Q: What is the target, and where does the antibody sit on it?

A: It is a BrnT family toxin from Alphaproteobacteria. The modelled site is mostly strands, with their adjoining loops, and includes the N-terminus. All structures and binding outcomes here are computed predictions, with no experimental measurement behind them.

Q: The target sequence is: MAIVFDPEKNAHNIATRGISFEEAAAFDWSASSIGRDLRRDYGEDRYIAVGPIRDRLHVLVFTIRGADIRVISLRRANDREQAAHAEKARPLSDR

The starting antibody Fv is: VH: QVQLVQSGAEVKKPGSSVKVSCKASGYTSNRYSNSWVRQAPGQGLEYLGYIMPLFDFINYNDKFKGRVTITADKSTSTAYMELSSLRSEDTAVYYCARHPFFTADTGLPVWGQGTMVTVSS VL: DVVMTQSPLSLPVTLGQPASISCRSSQSLLNSNGDNVLYWFQQRPGQSPRRLIYKASNRASGVPDRFSGSGSGTDFTLKISRVEAEDVGVYYCMQDIQGPFTFGQGTKLEIK

This is the structural model for those sequences.
């Protein structure tokens, strides 16, 4: 199973966000939340994962193509998403 | 090194169901796909489907839609395939095979020993 | 479904001679990374399948260098430079560009 992507979409993501889709290989799935992307009917199942790459929280949008993970979008999490992720990780006794 | 160990041979009557297990042992992770492939006597390989437990993603071969159910237990590193409404044509060796995530070394590198399922009256 | 077509289906070979097996797919197996997601498996009599070649041309660990794979897009070849007695068995190509994964019909290699 590999990370795959459209090279032109990757070049656009680098130009606009400074982030290569190759960075998805370092995504920490064990520390992530994963859900279906139901915002539209894309004609395929899409997933959204929120999780760290190194020490920065990212939002990864992907599909499953055959045996591979196809990256559609990769960005840093915004402040609201970071706060929501940190709140889920906080022990209940501290709330 | 991962090894896949399947449940033992089964003899079943037409119309019944069979559930085959596939347990990974050795050094394992939860980041894998588990595939099911069968081979009728003297015949080629036929794909049933796969599961990616990390994503709760399952793909079935449409030929078996409605008769095959693939599940996994992440805590025991065990995958299951259940085939219902058995017919004599379902007599085959059933293999599990595993594809680890996020490697350049792709395909089905690891196979179980196979489980013979015989369907006869 | 992607249809995988192998030829020949039966391949008798003299020991020490080369062997060649063809696999054609009904659509391109080239993914967006530029990899051909085509695999070759060997099944010896009475055994589980064993992966020989991944991504069309890469030998799996422990596979002798007399095995090689080539091809791109829809046309692929497995070659054995010098057939040995242990090479007897059935050879399958497989694609995983999309589900369901599909196999060729198999090529039975025999020593004549």
């Amino acid at each position: 199973m590999a990370i795959v992507f459209d090279p032109e979409k990757n070049a656009h993501n680098i130009a606009t966000r400074g982030i290569s889709f190759e960075e998805a290989a370092a995504f920490d799935w064990s520390a992530s939340s994963i859900g279906r992307d139901l915002r539209r009917d894309y004609g395929e199942d899409r997933y959204i994962a929120v999780g760290p790459i190194r020490d920065r929280l990212h939002v990864l949008v992907f599909t499953i193509r055959g045996a591979d993970i196809r990256v559609i979008s990769l960005r840093r999490a915004n402040d609201r998403e970071q706060a929501a992720h940190a709140e889920k990780a906080r022990p209940l006794s501290d709330r | 090194q991962v090894q896949l160990v399947q449940s033992g041979a089964e003899v079943k009557k037409p119309g019944s169901s069979v559930k085959v297990s596939c347990k990974a042992s050795g050094y394992t992770s939860n980041r894998y796909s588990n595939s099911w492939v069968r081979q009728a006597p003297g015949q080629g390989l036929e794909y049933l489907g796969y599961i990616m437990p990390l994503f709760d993603f399952i793909n079935y071969n449409d030929k078996f839609k409605g008769r095959v159910t693939i599940t996994a237990d992440k805590s025991t590193s065990t995958a299951y395939m259940e085939l219902s409404s058995l017919r004599s044509e379902d007599t085959a060796v059933y293999y599990c095979a595993r594809h680890p995530f996020f490697t350049a070394d792709t395909g089905l590198p690891v196979w179980g020993q196979g489980t013979m399922v015989t369907v006869s009256s | 479904d992607v249809v995988m077509t192998q030829s020949p289906l039966s391949l008798p070979v003299t020991l020490g001679q080369p062997a060649s097996i063809s696999c054609r797919s009904s659509q391109s197996l080239l993914n967006s990374n530029g990899d051909n997601v085509l695999y070759w498996f060997q099944q010896r009599p009475g055994q589980s399948p064993r992966r020989l070649i991944y991504k069309a041309s890469n030998r799996a660990s422990g596979v002798p260098d007399r095995f090689s794979g080539s091809g791109s897009g829809t046309d692929f070849t497995l070659k054995i430079s010098r057939v040995e007695a242990e090479d007897v068995g059935v050879y399958y190509c497989m694609q995983d560009i999309q589900g369901p994964f599909t196999f060729g019909q198999g090529t039975k290699l025999e020593i004549k």

How do they meet?

A: Numbering is sequential along each chain, with antibody residues marked heavy or light. Heavy CDR-H2 covers a hydrophobic patch around target W29, I34 and I64, while CDR-H3 lies against target M1. Light CDR-L1 follows target I3 to F5, and CDR-L3 meets the loop at target G66 and A67.

Q: After the light Q98E mutation, does binding to the target go down?

A: No, predicted binding stays level. Glutamine and glutamate both just graze target G66 from CDR-L3, so the new charge probably has little to act on. Elsewhere, heavy R31 picks up contact with target W29. The start remains the working design.

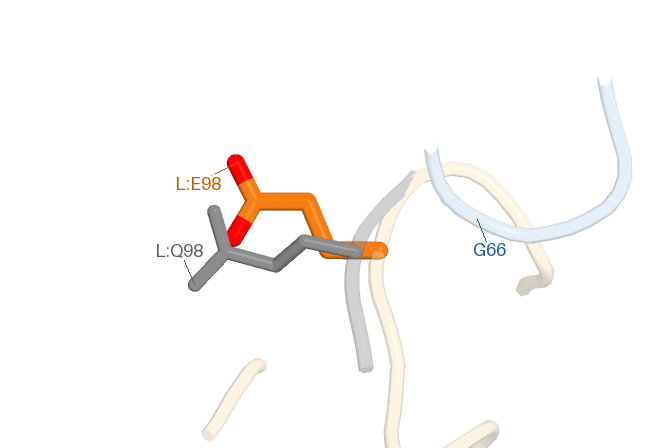
Light Q98E near target G66, with the old side chain gray, the new one orange and the target blue. In every panel, a dashed line is a polar contact in that particular model; the discussion ignores those that don't recur across predictions.

Q: True or false: light F101S would boost affinity for the target.

A: False; predicted affinity goes down. This CDR-L3 phenylalanine rests against target G66 and A67. The serine mutant cannot be placed reliably, but so small a side chain presumably leaves that loop less covered. Phenylalanine stays.

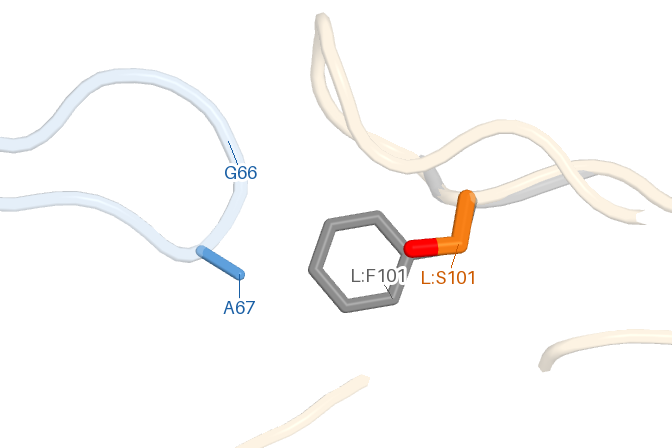
Light F101S, laid onto the earlier design's pose, with target G66 and A67.

Q: Would you classify heavy F101L as affinity-enhancing, affinity-reducing or neutral?

A: Neutral, by prediction. Both side chains touch target M1 from CDR-H3, suggesting that this hydrophobic contact needs no aromatic ring. The mutation is not kept.

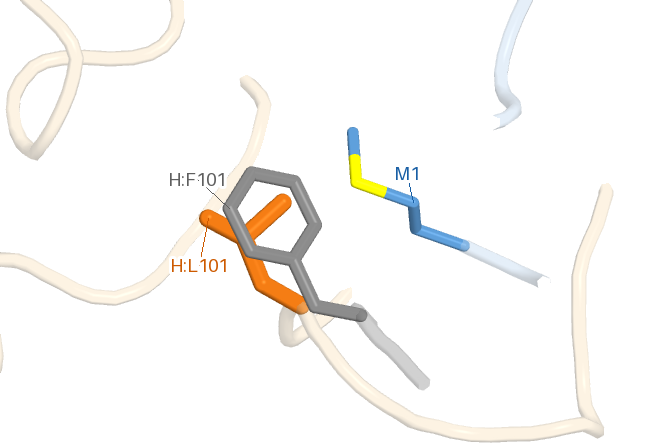
Heavy F101L beside target M1.

Q: Could heavy F102W cost the binder some of its grip?

A: No, the modelled grip stays about as before. This CDR-H3 phenylalanine touches target W29 and makes a backbone-to-backbone hydrogen bond with target M1. Tryptophan loses that bond but adds target I3 and I69 to the packing. Gain and loss may cancel, and the working design is unchanged.

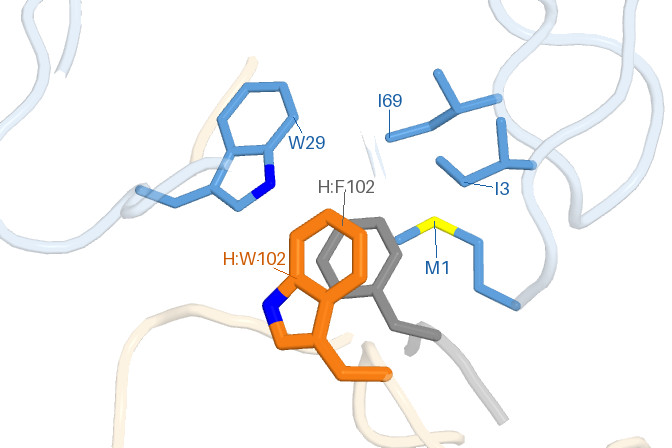
Heavy F102W among target M1, I3, W29 and I69.

Q: Briefly, what does heavy Y50S do to binding?

A: It greatly impairs predicted binding. The CDR-H2 tyrosine hydrogen-bonds to the backbone of target G66. Serine also has a hydroxyl but is probably too short to reach, although the mutant gives no dependable structure to check. Tyrosine stays.

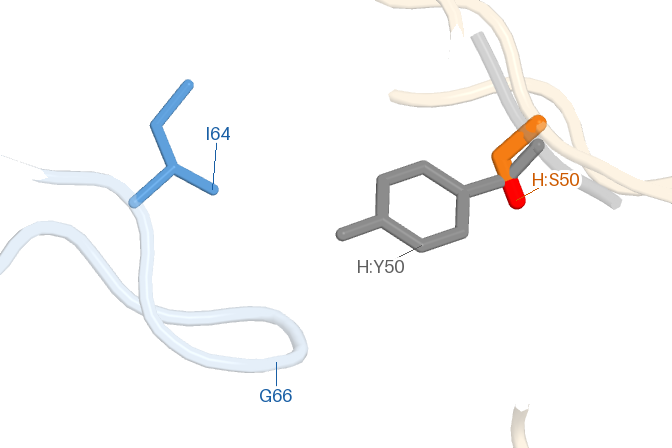
Heavy Y50S, laid onto the earlier design's pose, with target I64 and G66.

Q: Is the binder improved by heavy F57H?

A: It appears so; predicted binding strengthens. Phenylalanine at this CDR-H2 position leans on target I64. Histidine keeps that contact, packs against target Y47 and hydrogen-bonds to it. A ring bearing polar nitrogens seems to suit a neighbour that is both aromatic and polar. This mutant becomes the working design.

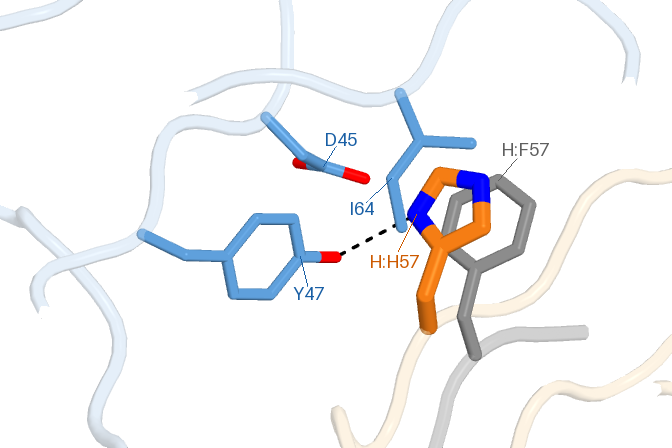
Heavy F57H with target D45, Y47 and I64.

Q: Does binding drop after heavy S33L?

A: No, it is predicted to rise instead. The CDR-H1 serine has no consistent target contact, whereas leucine reaches target A67, plausibly filling a gap with nonpolar surface. A backbone hydrogen bond between heavy P100 and target M1 is lost, but the mutation is carried forward alongside heavy F57H.

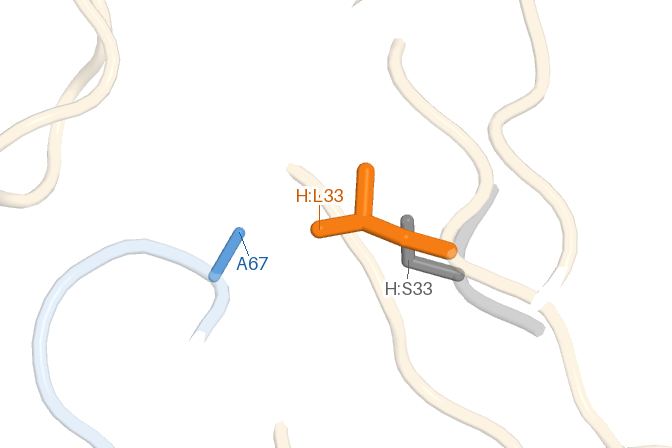
Heavy S33L beside target A67.

Q: True or false: heavy L33F would raise affinity.

A: False; computed affinity falls. Phenylalanine touches target A67 as leucine does, so the contacts do not explain the drop. The larger, flat ring may fit the space less well. Leucine stays.

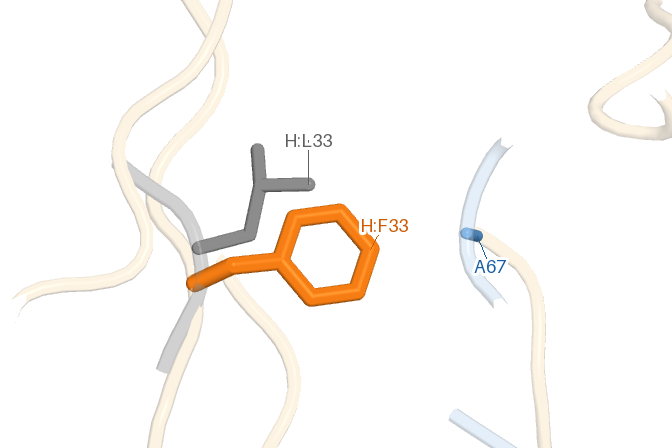
Heavy L33F beside target A67.

Q: In this working design, is heavy F101L affinity-enhancing, affinity-reducing or neutral?

A: It is again predicted to be neutral. Leucine takes over the contact with target M1, whose flexible side chain can probably settle against either shape. The working design keeps phenylalanine.

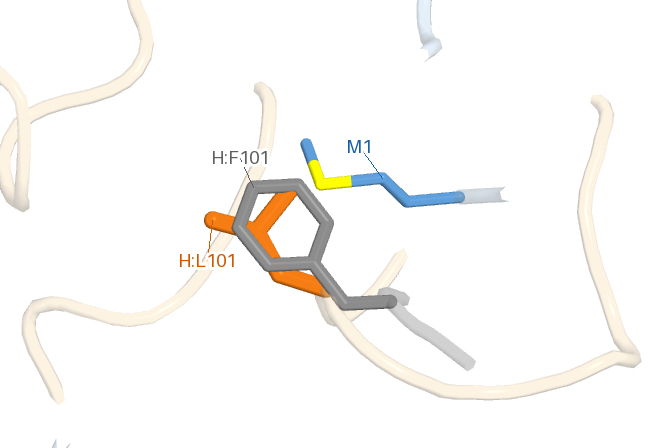
Heavy F101L with target M1.

Q: Could light Q98E loosen the grip in this background?

A: No, the expected grip is much the same. Either residue only brushes target G66, which fits a position on the fringe of the interface. Glutamine stays.

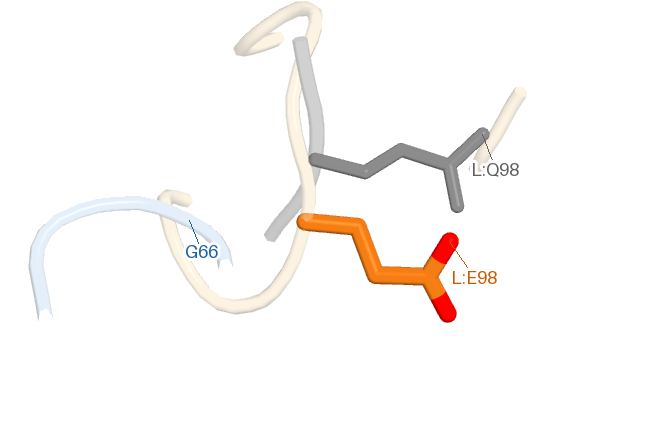
Light Q98E near target G66.

Q: In short, how does heavy Y50R affect binding?

A: It severely impairs binding in the prediction. Arginine retains the hydrogen bond to the target G66 backbone, yet other packing disappears: heavy M52 on target A67, heavy L54 on target W29, and light F101 on target G66. Together with the serine mutant, this suggests that tyrosine's ring supports the surrounding interface while positioning its hydroxyl. The mutation is dropped.

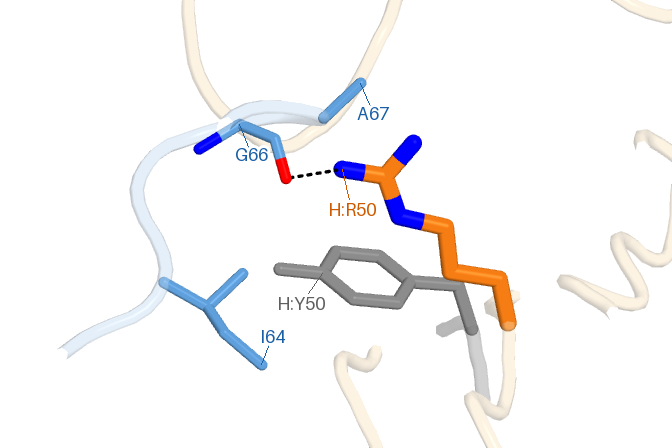
Heavy Y50R with target I64, G66 and A67.

Q: Does heavy F102L make a better binder?

A: It appears not; predicted binding hardly changes. Phenylalanine here touches target W29, and leucine touches both that and target I3. Heavy F101 also reaches target W29, while heavy F55 trades target M1 for Y47. The reshuffle brings no clear advantage and is not adopted.

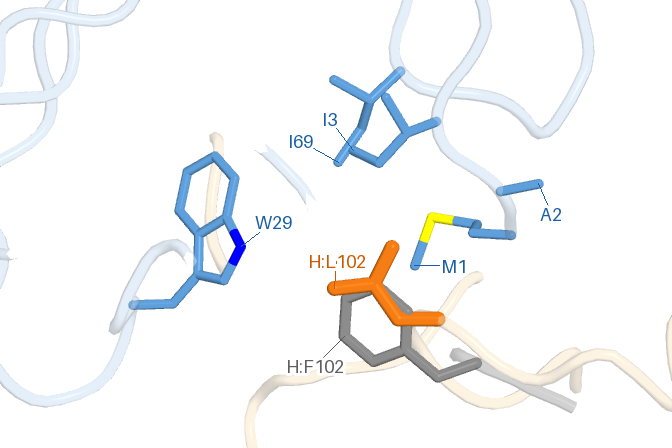
Heavy F102L among target M1, A2, I3, W29 and I69.

Q: With light V37K, does binding go down?

A: No, modelled binding goes up. Valine in CDR-L1 makes no lasting target contact, but lysine forms a salt bridge with target D68. Its length and positive charge likely explain the gain, and light N31 also picks up packing against target V4. The mutation joins the working design.

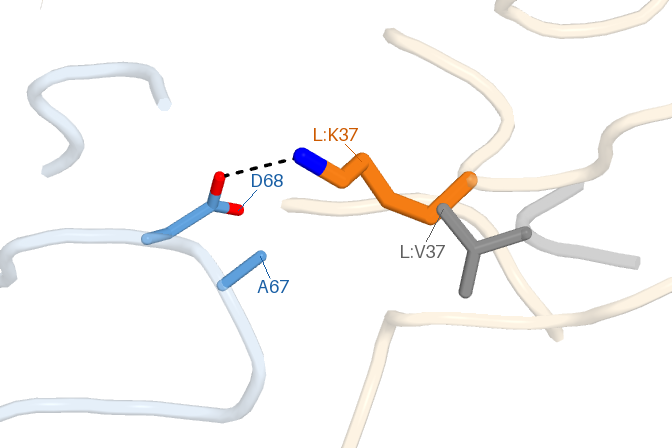
Light V37K with target A67 and D68.

Q: True or false: heavy H57K would increase affinity.

A: False; predicted affinity decreases. Lysine still touches target I64 and gains a salt bridge with target D45, but gives up histidine's hydrogen bond and packing with target Y47. Although heavy F55 now reaches that tyrosine, heavy L33 and M52 lose target A67, and heavy Y50 loses its bond to target G66. The charge pair apparently cannot repay those losses, so histidine stays.

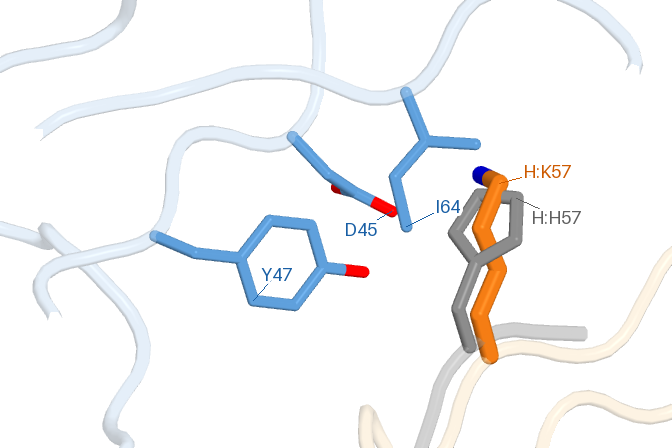
Heavy H57K with target D45, Y47 and I64.

Q: How would you class heavy F102R: enhancing, reducing or neutral?

A: Neutral for computed affinity. Phenylalanine's packing on target M1 and W29 gives way to a hydrogen bond from arginine to the target F27 backbone. Heavy H99 gains packing on target M1, and heavy T103 a backbone hydrogen bond to it, which may compensate. The working design is unchanged.

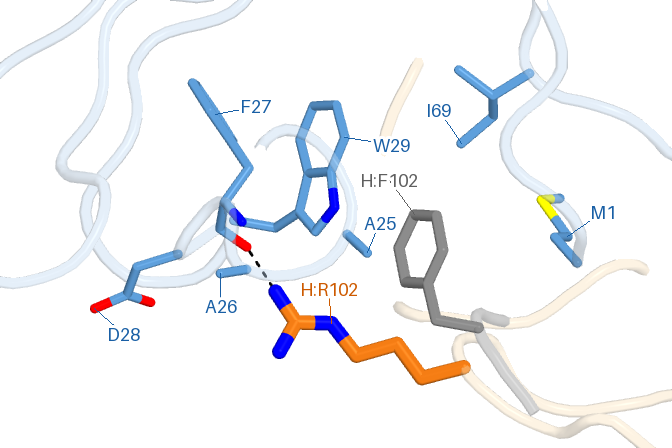
Heavy F102R with target M1, A25 through W29, and I69.

Q: Might heavy F102L cost the current working design some grip?

A: No, the predicted grip holds about steady. Leucine contacts target I3 in place of M1 and W29, while heavy F101 picks up target W29 and I69. CDR-H3 seems to have several comparable ways of covering this surface. Phenylalanine is retained.

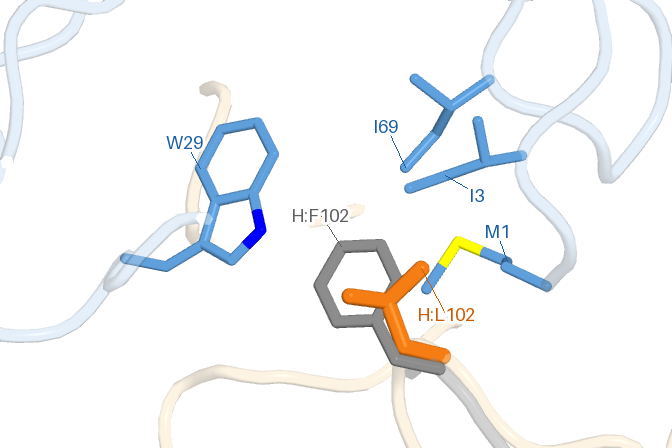
Heavy F102L among target M1, I3, W29 and I69.

Q: Briefly: heavy F55S and binding?

A: Predicted binding is sharply impaired. This CDR-H2 phenylalanine nestles among target M1, W29, I34, F62, I64 and I69, whereas serine touches only target Y47. Elsewhere, heavy R31 gains target W29, and heavy L33 and H99 gain target M1. However, heavy M52 loses target A67, light N31 loses target V4, and light S32 loses its bond to the target F5 backbone. Vacating the hydrophobic patch is the likely main cost, and the mutant is set aside.

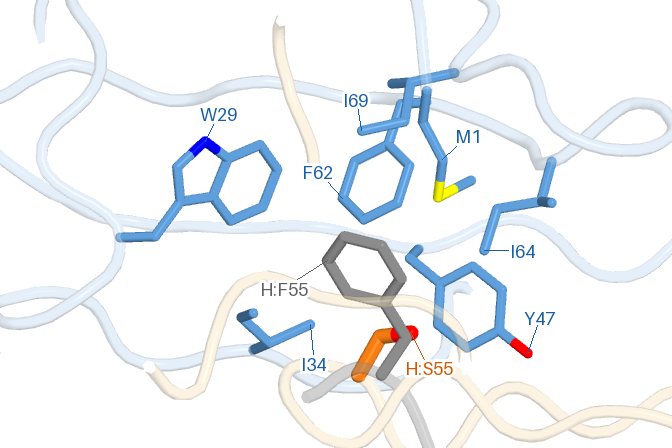
Heavy F55S among target M1, W29, I34, Y47, F62, I64 and I69.

Q: Is the binder improved by light D96L?

A: It appears not; modelled binding worsens. The CDR-L3 aspartate packs against target A67 and shares a backbone-to-backbone hydrogen bond with it. Leucine only skims target G66 and A67. Since the lost bond belongs to the backbone, aspartate may help hold its own loop in a suitable shape. It stays.

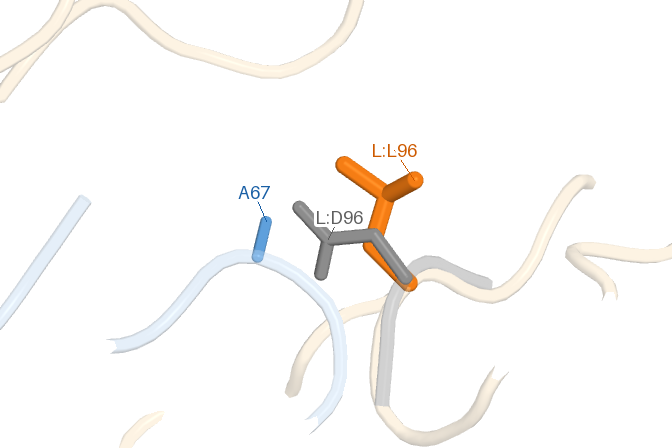
Light D96L beside target A67.

Q: Which design comes out best overall?

A: The one carrying heavy S33L, heavy F57H and light V37K. It is predicted to bind far better than the start, with moderate confidence in its modelled interface.

Its sequence is: VH: QVQLVQSGAEVKKPGSSVKVSCKASGYTSNRYLNSWVRQAPGQGLEYLGYIMPLFDHINYNDKFKGRVTITADKSTSTAYMELSSLRSEDTAVYYCARHPFFTADTGLPVWGQGTMVTVSS VL: DVVMTQSPLSLPVTLGQPASISCRSSQSLLNSNGDNKLYWFQQRPGQSPRRLIYKASNRASGVPDRFSGSGSGTDFTLKISRVEAEDVGVYYCMQDIQGPFTFGQGTKLEIK

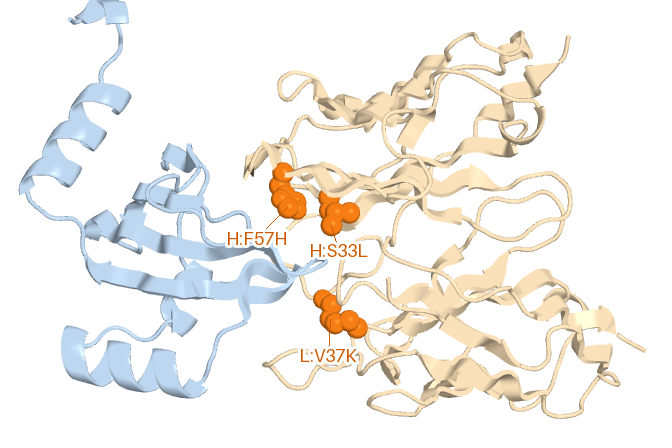
The whole final complex, with the target pale blue, the binder pale orange and the side chains that differ from the start as orange spheres.

Q: What does this target want from a binder?

A: The predictions favor a hydrophobic centre with well-placed polar partners around it. Heavy 55 calls for a large nonpolar side chain like phenylalanine against the patch around target W29, I34 and F62. The target loop at G66 and A67 is best served by tyrosine at heavy 50, leucine at heavy 33, phenylalanine at light 101 and aspartate at light 96. Histidine at heavy 57 offers target Y47 a ring that can hydrogen-bond, and lysine at light 37 offers target D68 a positive charge.

They disfavor shrinking heavy Y50, heavy F55 or light F101 to serine, enlarging heavy L33 to phenylalanine, and replacing light D96 with leucine. They also count against arginine at heavy 50 and lysine at heavy 57, where a polar contact comes with lost packing nearby. Heavy 101, heavy 102 and light 98 tolerate the mutations tried, but show no clear predicted gain from them.